The target is the MPN domain of the NAD(+) hydrolase TcpA from Theionarchaea archaeon: VSISYLALEQIFNDTIGAGEIKVAGLLVGHPVNGGVHIARTIPTSRGTVTYVRISAEEISRAVEELNPGEKIVGWYHSRPGQGVFFSQDDIETHEKCLDFNPYFQALVIDPHQAKYGTPMADCVRFYTVR

The starting antibody Fv, with each chain numbered sequentially, is: VH: QVQLQESGPGLVKPSETLSLTCTVSGFSVSSFFWHWVRQAPGKGLEWLGVITPGGATLYNTPFTSRLTISVDTSKNQFSLKLSSVTAADTAVYYCARTYNDGFDHWGQGTLVTVSS VL: EIVLTQSPDFQSVTPKEKVTITCRASQSISSDLHWYQQKPDQSPKLLIKHASTLQSGIPSRFSGSGSGTDFTLTINSLEAEDAATYYCQQKYSLPLTFGQGTKLEIK

Predicted starting complex, target first:
Amino acid sequence: VSISYLALEQIFNDTIGAGEIKVAGLLVGHPVNGGVHIARTIPTSRGTVTYVRISAEEISRAVEELNPGEKIVGWYHSRPGQGVFFSQDDIETHEKCLDFNPYFQALVIDPHQAKYGTPMADCVRFYTVR
Amino acid sequence: QVQLQESGPGLVKPSETLSLTCTVSGFSVSSFFWHWVRQAPGKGLEWLGVITPGGATLYNTPFTSRLTISVDTSKNQFSLKLSSVTAADTAVYYCARTYNDGFDHWGQGTLVTVSS
Amino acid sequence: EIVLTQSPDFQSVTPKEKVTITCRASQSISSDLHWYQQKPDQSPKLLIKHASTLQSGIPSRFSGSGSGTDFTLTINSLEAEDAATYYCQQKYSLPLTFGQGTKLEIK
Repeated sequence: VSISYLALEQIFNDTIGAGEIKVAGLLVGHPVNGGVHIARTIPTSRGTVTYVRISAEEISRAVEELNPGEKIVGWYHSRPGQGVFFSQDDIETHEKCLDFNPYFQALVIDPHQAKYGTPMADCVRFYTVR
Repeated sequence: QVQLQESGPGLVKPSETLSLTCTVSGFSVSSFFWHWVRQAPGKGLEWLGVITPGGATLYNTPFTSRLTISVDTSKNQFSLKLSSVTAADTAVYYCARTYNDGFDHWGQGTLVTVSS
Repeated sequence: EIVLTQSPDFQSVTPKEKVTITCRASQSISSDLHWYQQKPDQSPKLLIKHASTLQSGIPSRFSGSGSGTDFTLTINSLEAEDAATYYCQQKYSLPLTFGQGTKLEIK
């Protein structure tokens, strides 16, 4: 998996801008040799302090926003101040998404757990459910 | 209007730590991605690293052991520290920002010379 | 790491002529390429973002084109103040990298 700088900026800006509200969105990119490249994002959902999910309708609208050659290659969601982990609900959501793309990526971000100087790798976690 | 200004010592001895500060005006340091880029004399531009609005950092691979980027929100500043410097670290150092696009704002640059 | 190779390294040009600078990426970077102008003793200035979008405040004589691996910056009618070094830069993949630069001088 590789990710563009633009996609990282979009994810951080989307998730920080929502404060303590969980948000979710789609990862847009294309397959590459040995994985996926994430080129940009489509923000989709704002949830509650405790919950967020992406509907099939949101995915369908996102497909309409794709440029030629782009694919939906994954999803992200935020856990403001809660650390980066995959809950059982996250796993169930991701398994449904694998029906669309077997290389589907899941990314969780906590933009508020970073102390200044904390490596970005501690704020973001990629997960591929098998 | 967003303005960026680098400050710090222009001369640093080998093996010591280079320390620079970028003062941001016109916008909050917590709102954008803040970068350090350098340019050795007669050479091209080299990206050093970035700090995010949430305070997370990412460093270019050759610098991961020596580079620290930090932010001071009370002073609206972000900073660079580069330890164990050599003559190869002599360069003009720029602070810059991004927000979904290219580097749209740059400081004026400050020359740092590493010499005995 | 993605290497950006500019051509030419140096060009001496006559005012009012068309200038073309190329940037070639070592792998596809889609349209995630940006162009900067740097005059002597000044900081870089963003000209073109996302391969072809002109930055606000930049004269319309500047344009950009390309996608994938081959990109072009064009100055359609060179002005004396366009004497500078020009850099391409990618944000497609980390680390962020710049081309080696193209220096334009005015005859």

None of these binders has been made or assayed, and all structures and binding effects are predictions.

The first variant carries heavy F33N, in CDR-H1, and the predicted effect is strongly negative. In the starting design, the phenylalanine ring rests against Y5, E9 and F12 on a target helix. With asparagine, no reliable bound arrangement emerges, probably because a short, polar amide is a poor cover for this partly aromatic surface. The starting design remains the incumbent.

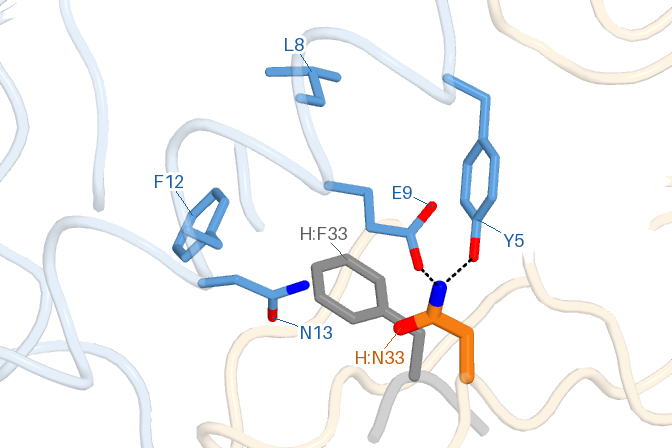
Heavy F33N is shown near target Y5, L8, E9, F12 and N13, with the old side chain in gray, the new one in orange and target residues in blue. In every panel, a dashed line is a polar contact in that particular model; the text follows the consensus of the predictions, so the two can differ.

With heavy Y99V, in CDR-H3, predicted binding is essentially unchanged. Tyrosine lies against target N13, whereas valine only grazes target E9. Elsewhere, heavy G55 and A56 gain contacts with target A114, while the losses include the hydrogen bond from heavy T98 to target E9. These shifts may offset one another, and the replacement is not kept.

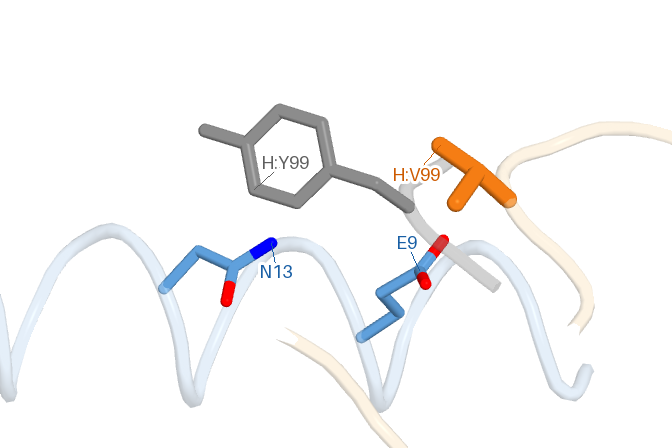
Heavy Y99V is shown with target E9 and N13.

Heavy H35F, in CDR-H1, greatly reduces predicted binding. Histidine forms a hydrogen bond with target Y5, and the phenylalanine variant cannot be placed on the target with confidence. The larger ring has no donor or acceptor, which suggests that aromatic character alone is insufficient here. The incumbent keeps its histidine.

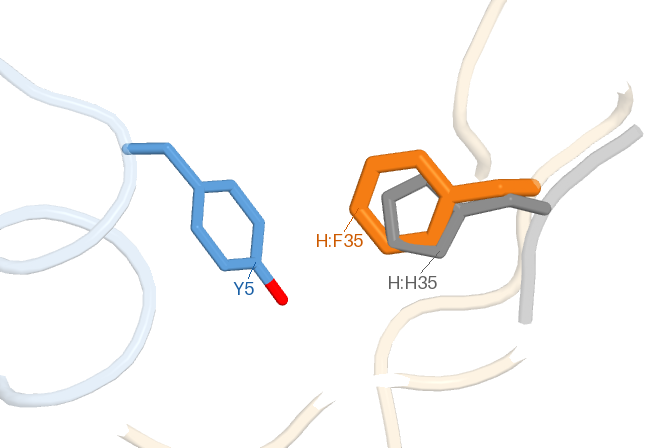
Heavy H35F appears beside target Y5.

Combining heavy G55N in CDR-H2 with light K91R in CDR-L3 has a negative predicted effect. In the incumbent, heavy G55 makes a main-chain hydrogen bond with target G117, and light K91 leans on target Y5. The variant has no well-defined binding mode. Asparagine might disturb the glycine's turn, or arginine might crowd the tyrosine, but their effects cannot be separated. Neither is retained.

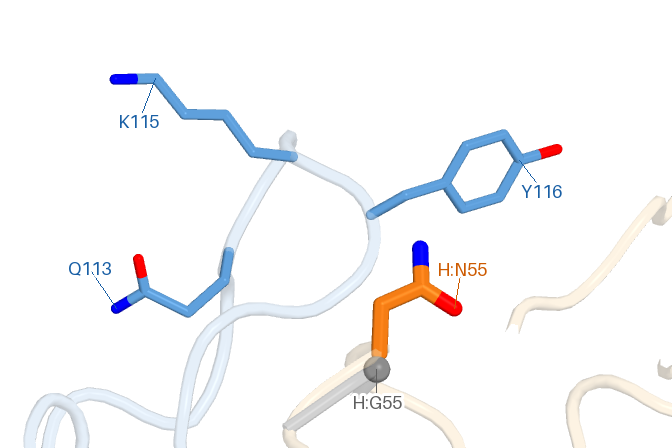
Heavy G55N is drawn with target Q113, K115 and Y116.

Heavy S30T adds a methyl group in CDR-H1, and predicted binding is improved. Neither serine nor threonine touches the target consistently. Across the interface, light Y92 shifts its packing from target H37 to target S4. A β-branched residue could influence the shape of the heavy-chain loop, but the contacts do not explain the gain. This variant becomes the incumbent.

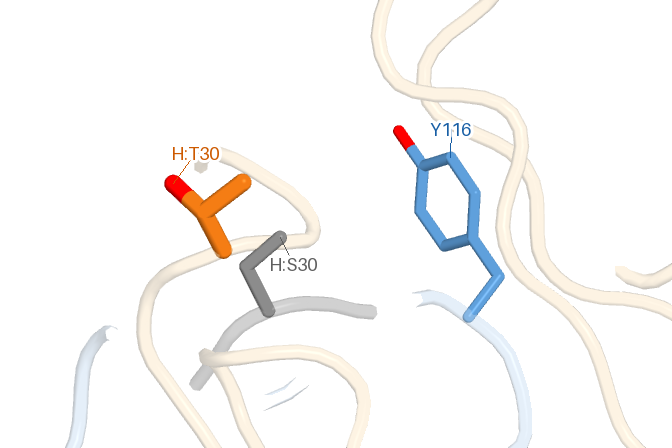
Heavy S30T is shown with target Y116.

For light Y92K, in CDR-L3, the predicted effect is strongly negative. The incumbent's tyrosine sits against target S4 and A39, hydrogen-bonds to target H37 and pairs its backbone with that of target Y5. Lysine leaves the complex without a dependable geometry. Its flexible, charged chain presumably cannot reproduce a flat ring bearing a well-placed hydroxyl, and tyrosine stays.

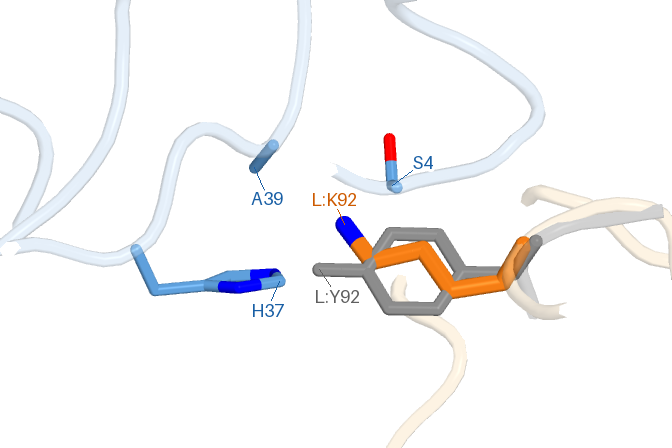
Light Y92K is laid onto the incumbent's pose, with target S4, H37 and A39.

Predicted binding is sharply reduced by heavy Y99A. The replacement removes the CDR-H3 ring that contacts target N13, and no convincing bound pose remains. Since valine is tolerated here in the starting design, the ring itself seems dispensable. The loop may instead need more bulk than a methyl group supplies. The incumbent stands.

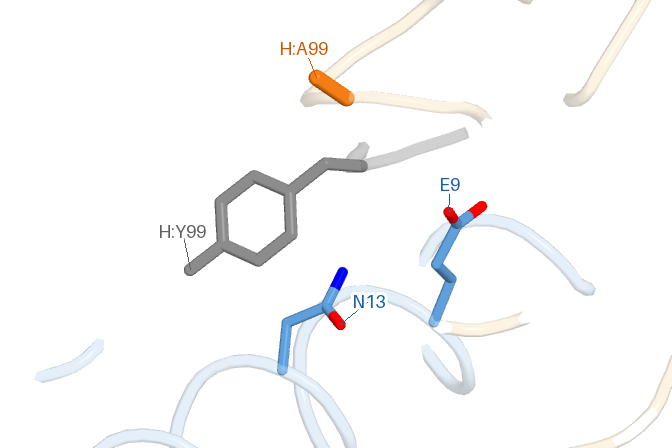
Heavy Y99A is superimposed on the incumbent's pose near target E9 and N13.

At the neighboring CDR-H3 position, heavy N100I has a large negative predicted effect. Asparagine hydrogen-bonds to target N13, touches target Q10 and bonds through its backbone to target E9. The placement of the isoleucine variant is uncertain. A branched hydrocarbon cannot make the side-chain hydrogen bond and is probably ill suited to this polar stretch of helix, so asparagine is retained.

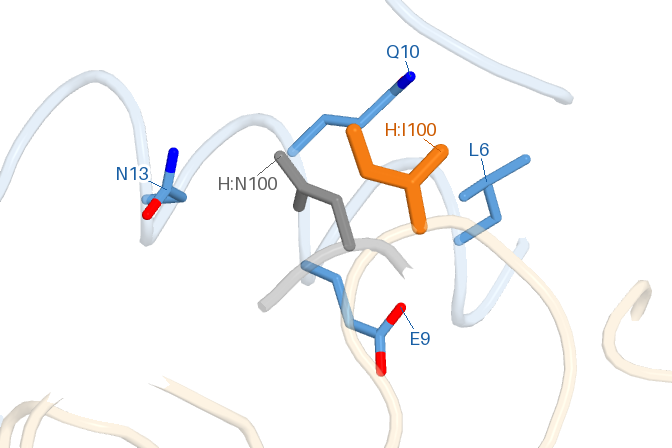
Heavy N100I is shown among target L6, E9, Q10 and N13.

Heavy L58Y in CDR-H2 and light K91V in CDR-L3 together improve predicted binding. Heavy L58 contacts target Y5 and M120, while the new tyrosine only brushes M120. Light K91 lies against target Y5 and, in the current incumbent, forms a salt bridge with target E9. Valine instead meets target L6 through both packing and a main-chain hydrogen bond, and light Y92 regains its packing against target H37. The nonpolar fit at target L6 may outweigh the lost salt bridge, although neither replacement is tested alone. Both pass into the new incumbent.

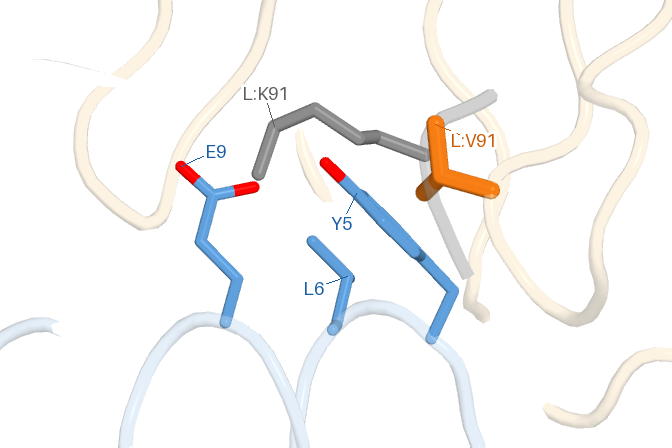
Light K91V is drawn with target Y5, L6 and E9.

When heavy I51N in CDR-H2 is paired with heavy D101K in CDR-H3, predicted binding is greatly reduced. Heavy position 51 has no persistent target contact before or after, and heavy position 101 trades a glancing contact with target L6 for one with target E9. The variant even gains contacts, including hydrogen bonds from heavy H35 and light V91 to target Y5, so the interface offers no clear explanation. Losing an isoleucine could loosen the antibody's internal packing, or reversing the charge could unsettle CDR-H3. Both replacements are dropped.

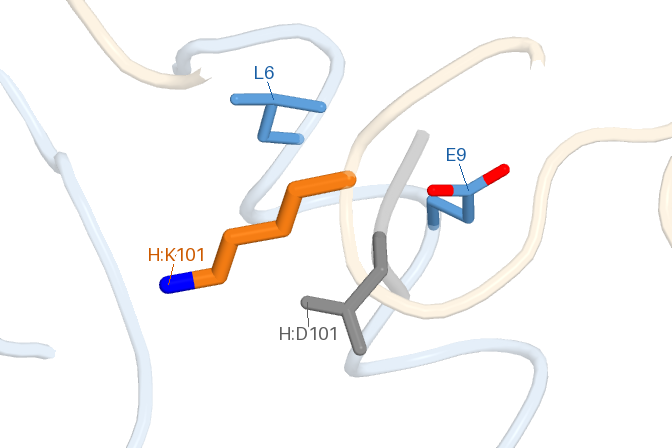
Heavy D101K appears with target L6 and E9.

Heavy G102L, in CDR-H3, has a positive predicted effect. Neither residue makes lasting contact with the target, so the benefit is probably indirect, with leucine restricting the loop or filling space within the Fv. Heavy H35 and T98 both gain hydrogen bonds to target Y5, and the histidine also packs against it. Meanwhile, heavy F33 and Y99 lose contact with target N13, and heavy N100 with target Q10. The variant takes over as the incumbent.

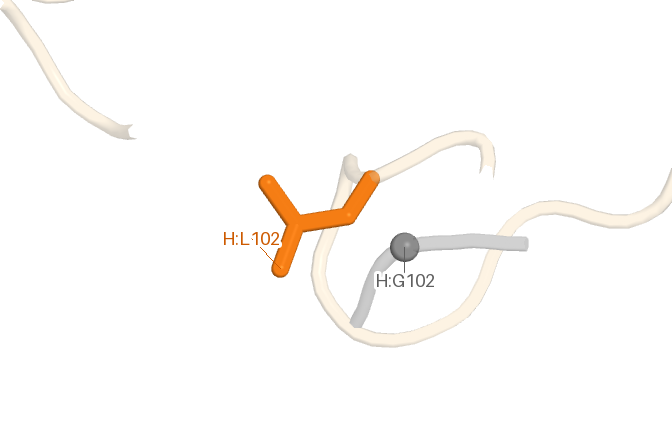
Heavy G102L is shown with no target residue close enough to be drawn.

The variant bearing heavy F33K in CDR-H1 and light L94M in CDR-L3 shows a large reduction in predicted binding. In the incumbent, heavy F33 covers target Y5, E9 and F12, while light L94 nestles against target Y5, L8 and M120. No trustworthy complex is obtained after the change. Burying a charge at heavy position 33 is a plausible cost, consistent with the result for polar asparagine, but methionine may also contribute. Neither is adopted.

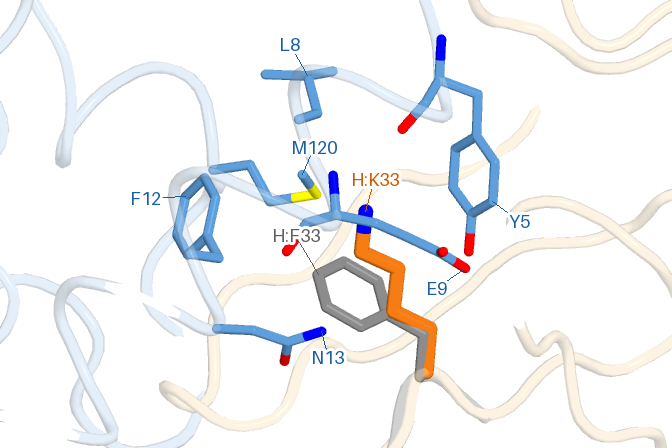
Heavy F33K is overlaid on the incumbent's pose, with target Y5, L8, E9, F12, N13 and M120.

For heavy G55A in CDR-H2 together with heavy T98E in CDR-H3, the predicted effect is strongly negative. The glycine's backbone bonds to target G117, and the threonine hydrogen-bonds to target Y5 and E9 while resting against Y5. The variant does not settle into a clear pose. Glutamate would bring a negative charge near target E9, and alanine might strain a turn suited to glycine. Either could be responsible, and the incumbent is kept.

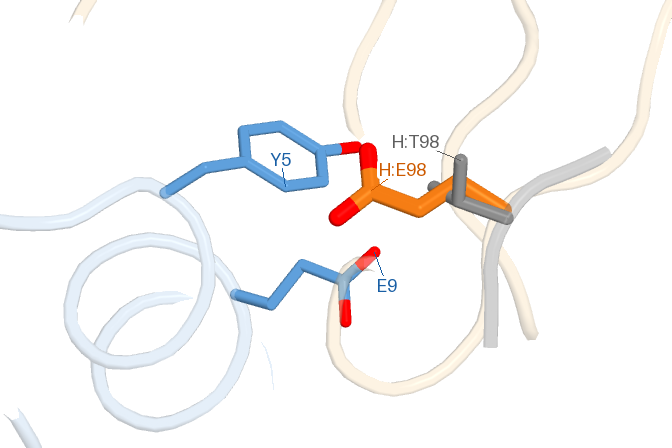
Heavy T98E is placed on the incumbent's pose beside target Y5 and E9.

Heavy F33L leaves predicted binding about the same. Leucine preserves this CDR-H1 position's contacts with target Y5 and E9 but no longer reaches target F12. The bond from heavy G55 to target G117 and the contact of light L94 with target M120 also disappear. Set beside the asparagine and lysine variants, this suggests that nonpolar bulk matters more here than aromaticity. Phenylalanine stays in the incumbent.

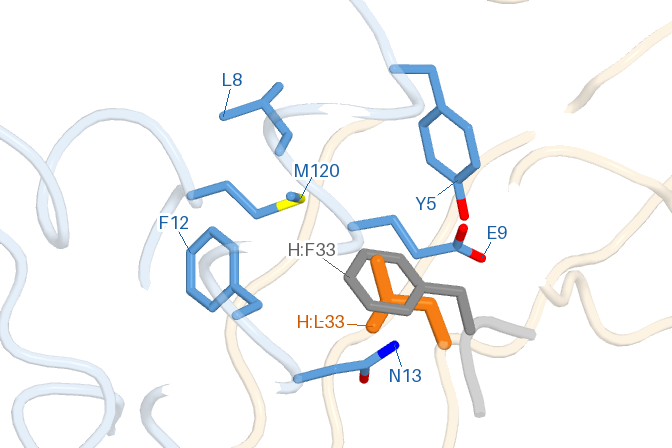
Heavy F33L is shown with target Y5, L8, E9, F12, N13 and M120.

With heavy Y99R, the predicted effect is roughly neutral. In this incumbent the CDR-H3 tyrosine only skims target E9, and arginine does the same, forming no salt bridge despite its complementary charge. The result fits a peripheral position that accepts varied side chains larger than alanine. The replacement is not carried forward.

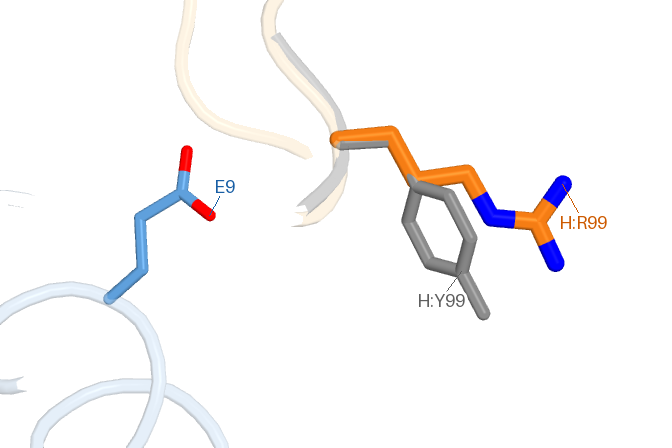
Heavy Y99R is drawn next to target E9.

The best design overall carries heavy S30T, L58Y and G102L with light K91V. Its interface is confidently modelled, and its predicted binding is greatly improved over the start. Its sequence is: VH: QVQLQESGPGLVKPSETLSLTCTVSGFSVTSFFWHWVRQAPGKGLEWLGVITPGGATYYNTPFTSRLTISVDTSKNQFSLKLSSVTAADTAVYYCARTYNDLFDHWGQGTLVTVSS VL: EIVLTQSPDFQSVTPKEKVTITCRASQSISSDLHWYQQKPDQSPKLLIKHASTLQSGIPSRFSGSGSGTDFTLTINSLEAEDAATYYCQQVYSLPLTFGQGTKLEIK

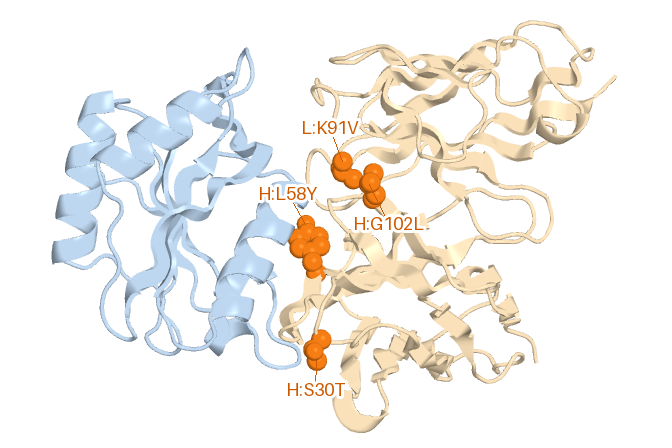
The whole final complex is shown with the target in pale blue, the binder in pale orange and the side chains that differ from the start as orange spheres.

The predictions favor a binder that surrounds target Y5 and offers hydrogen bonds to target E9. Heavy position 33 needs a substantial nonpolar side chain, with phenylalanine and leucine performing alike, while light L94 and L96 add further packing around target Y5. Heavy H35, T98 and N100 supply the polar partners along the helix. At one edge, tyrosine is favored at light position 92, against target H37. At the other, the backbones of heavy G55 and T57 pair with target G117, T118 and M120.

The predictions also favor light V91 in combination with heavy Y58, as well as heavy T30 and L102, which appear to act without steady target contact. Heavy position 99 tolerates valine or arginine in place of tyrosine, but not alanine. The other single changes to avoid are a small polar residue at heavy 33, purely nonpolar side chains at heavy 35 or 100, and lysine at light 92. Replacing heavy G55 or I51, or introducing heavy K33, E98 or K101, is also disfavored, although that evidence comes only from paired replacements.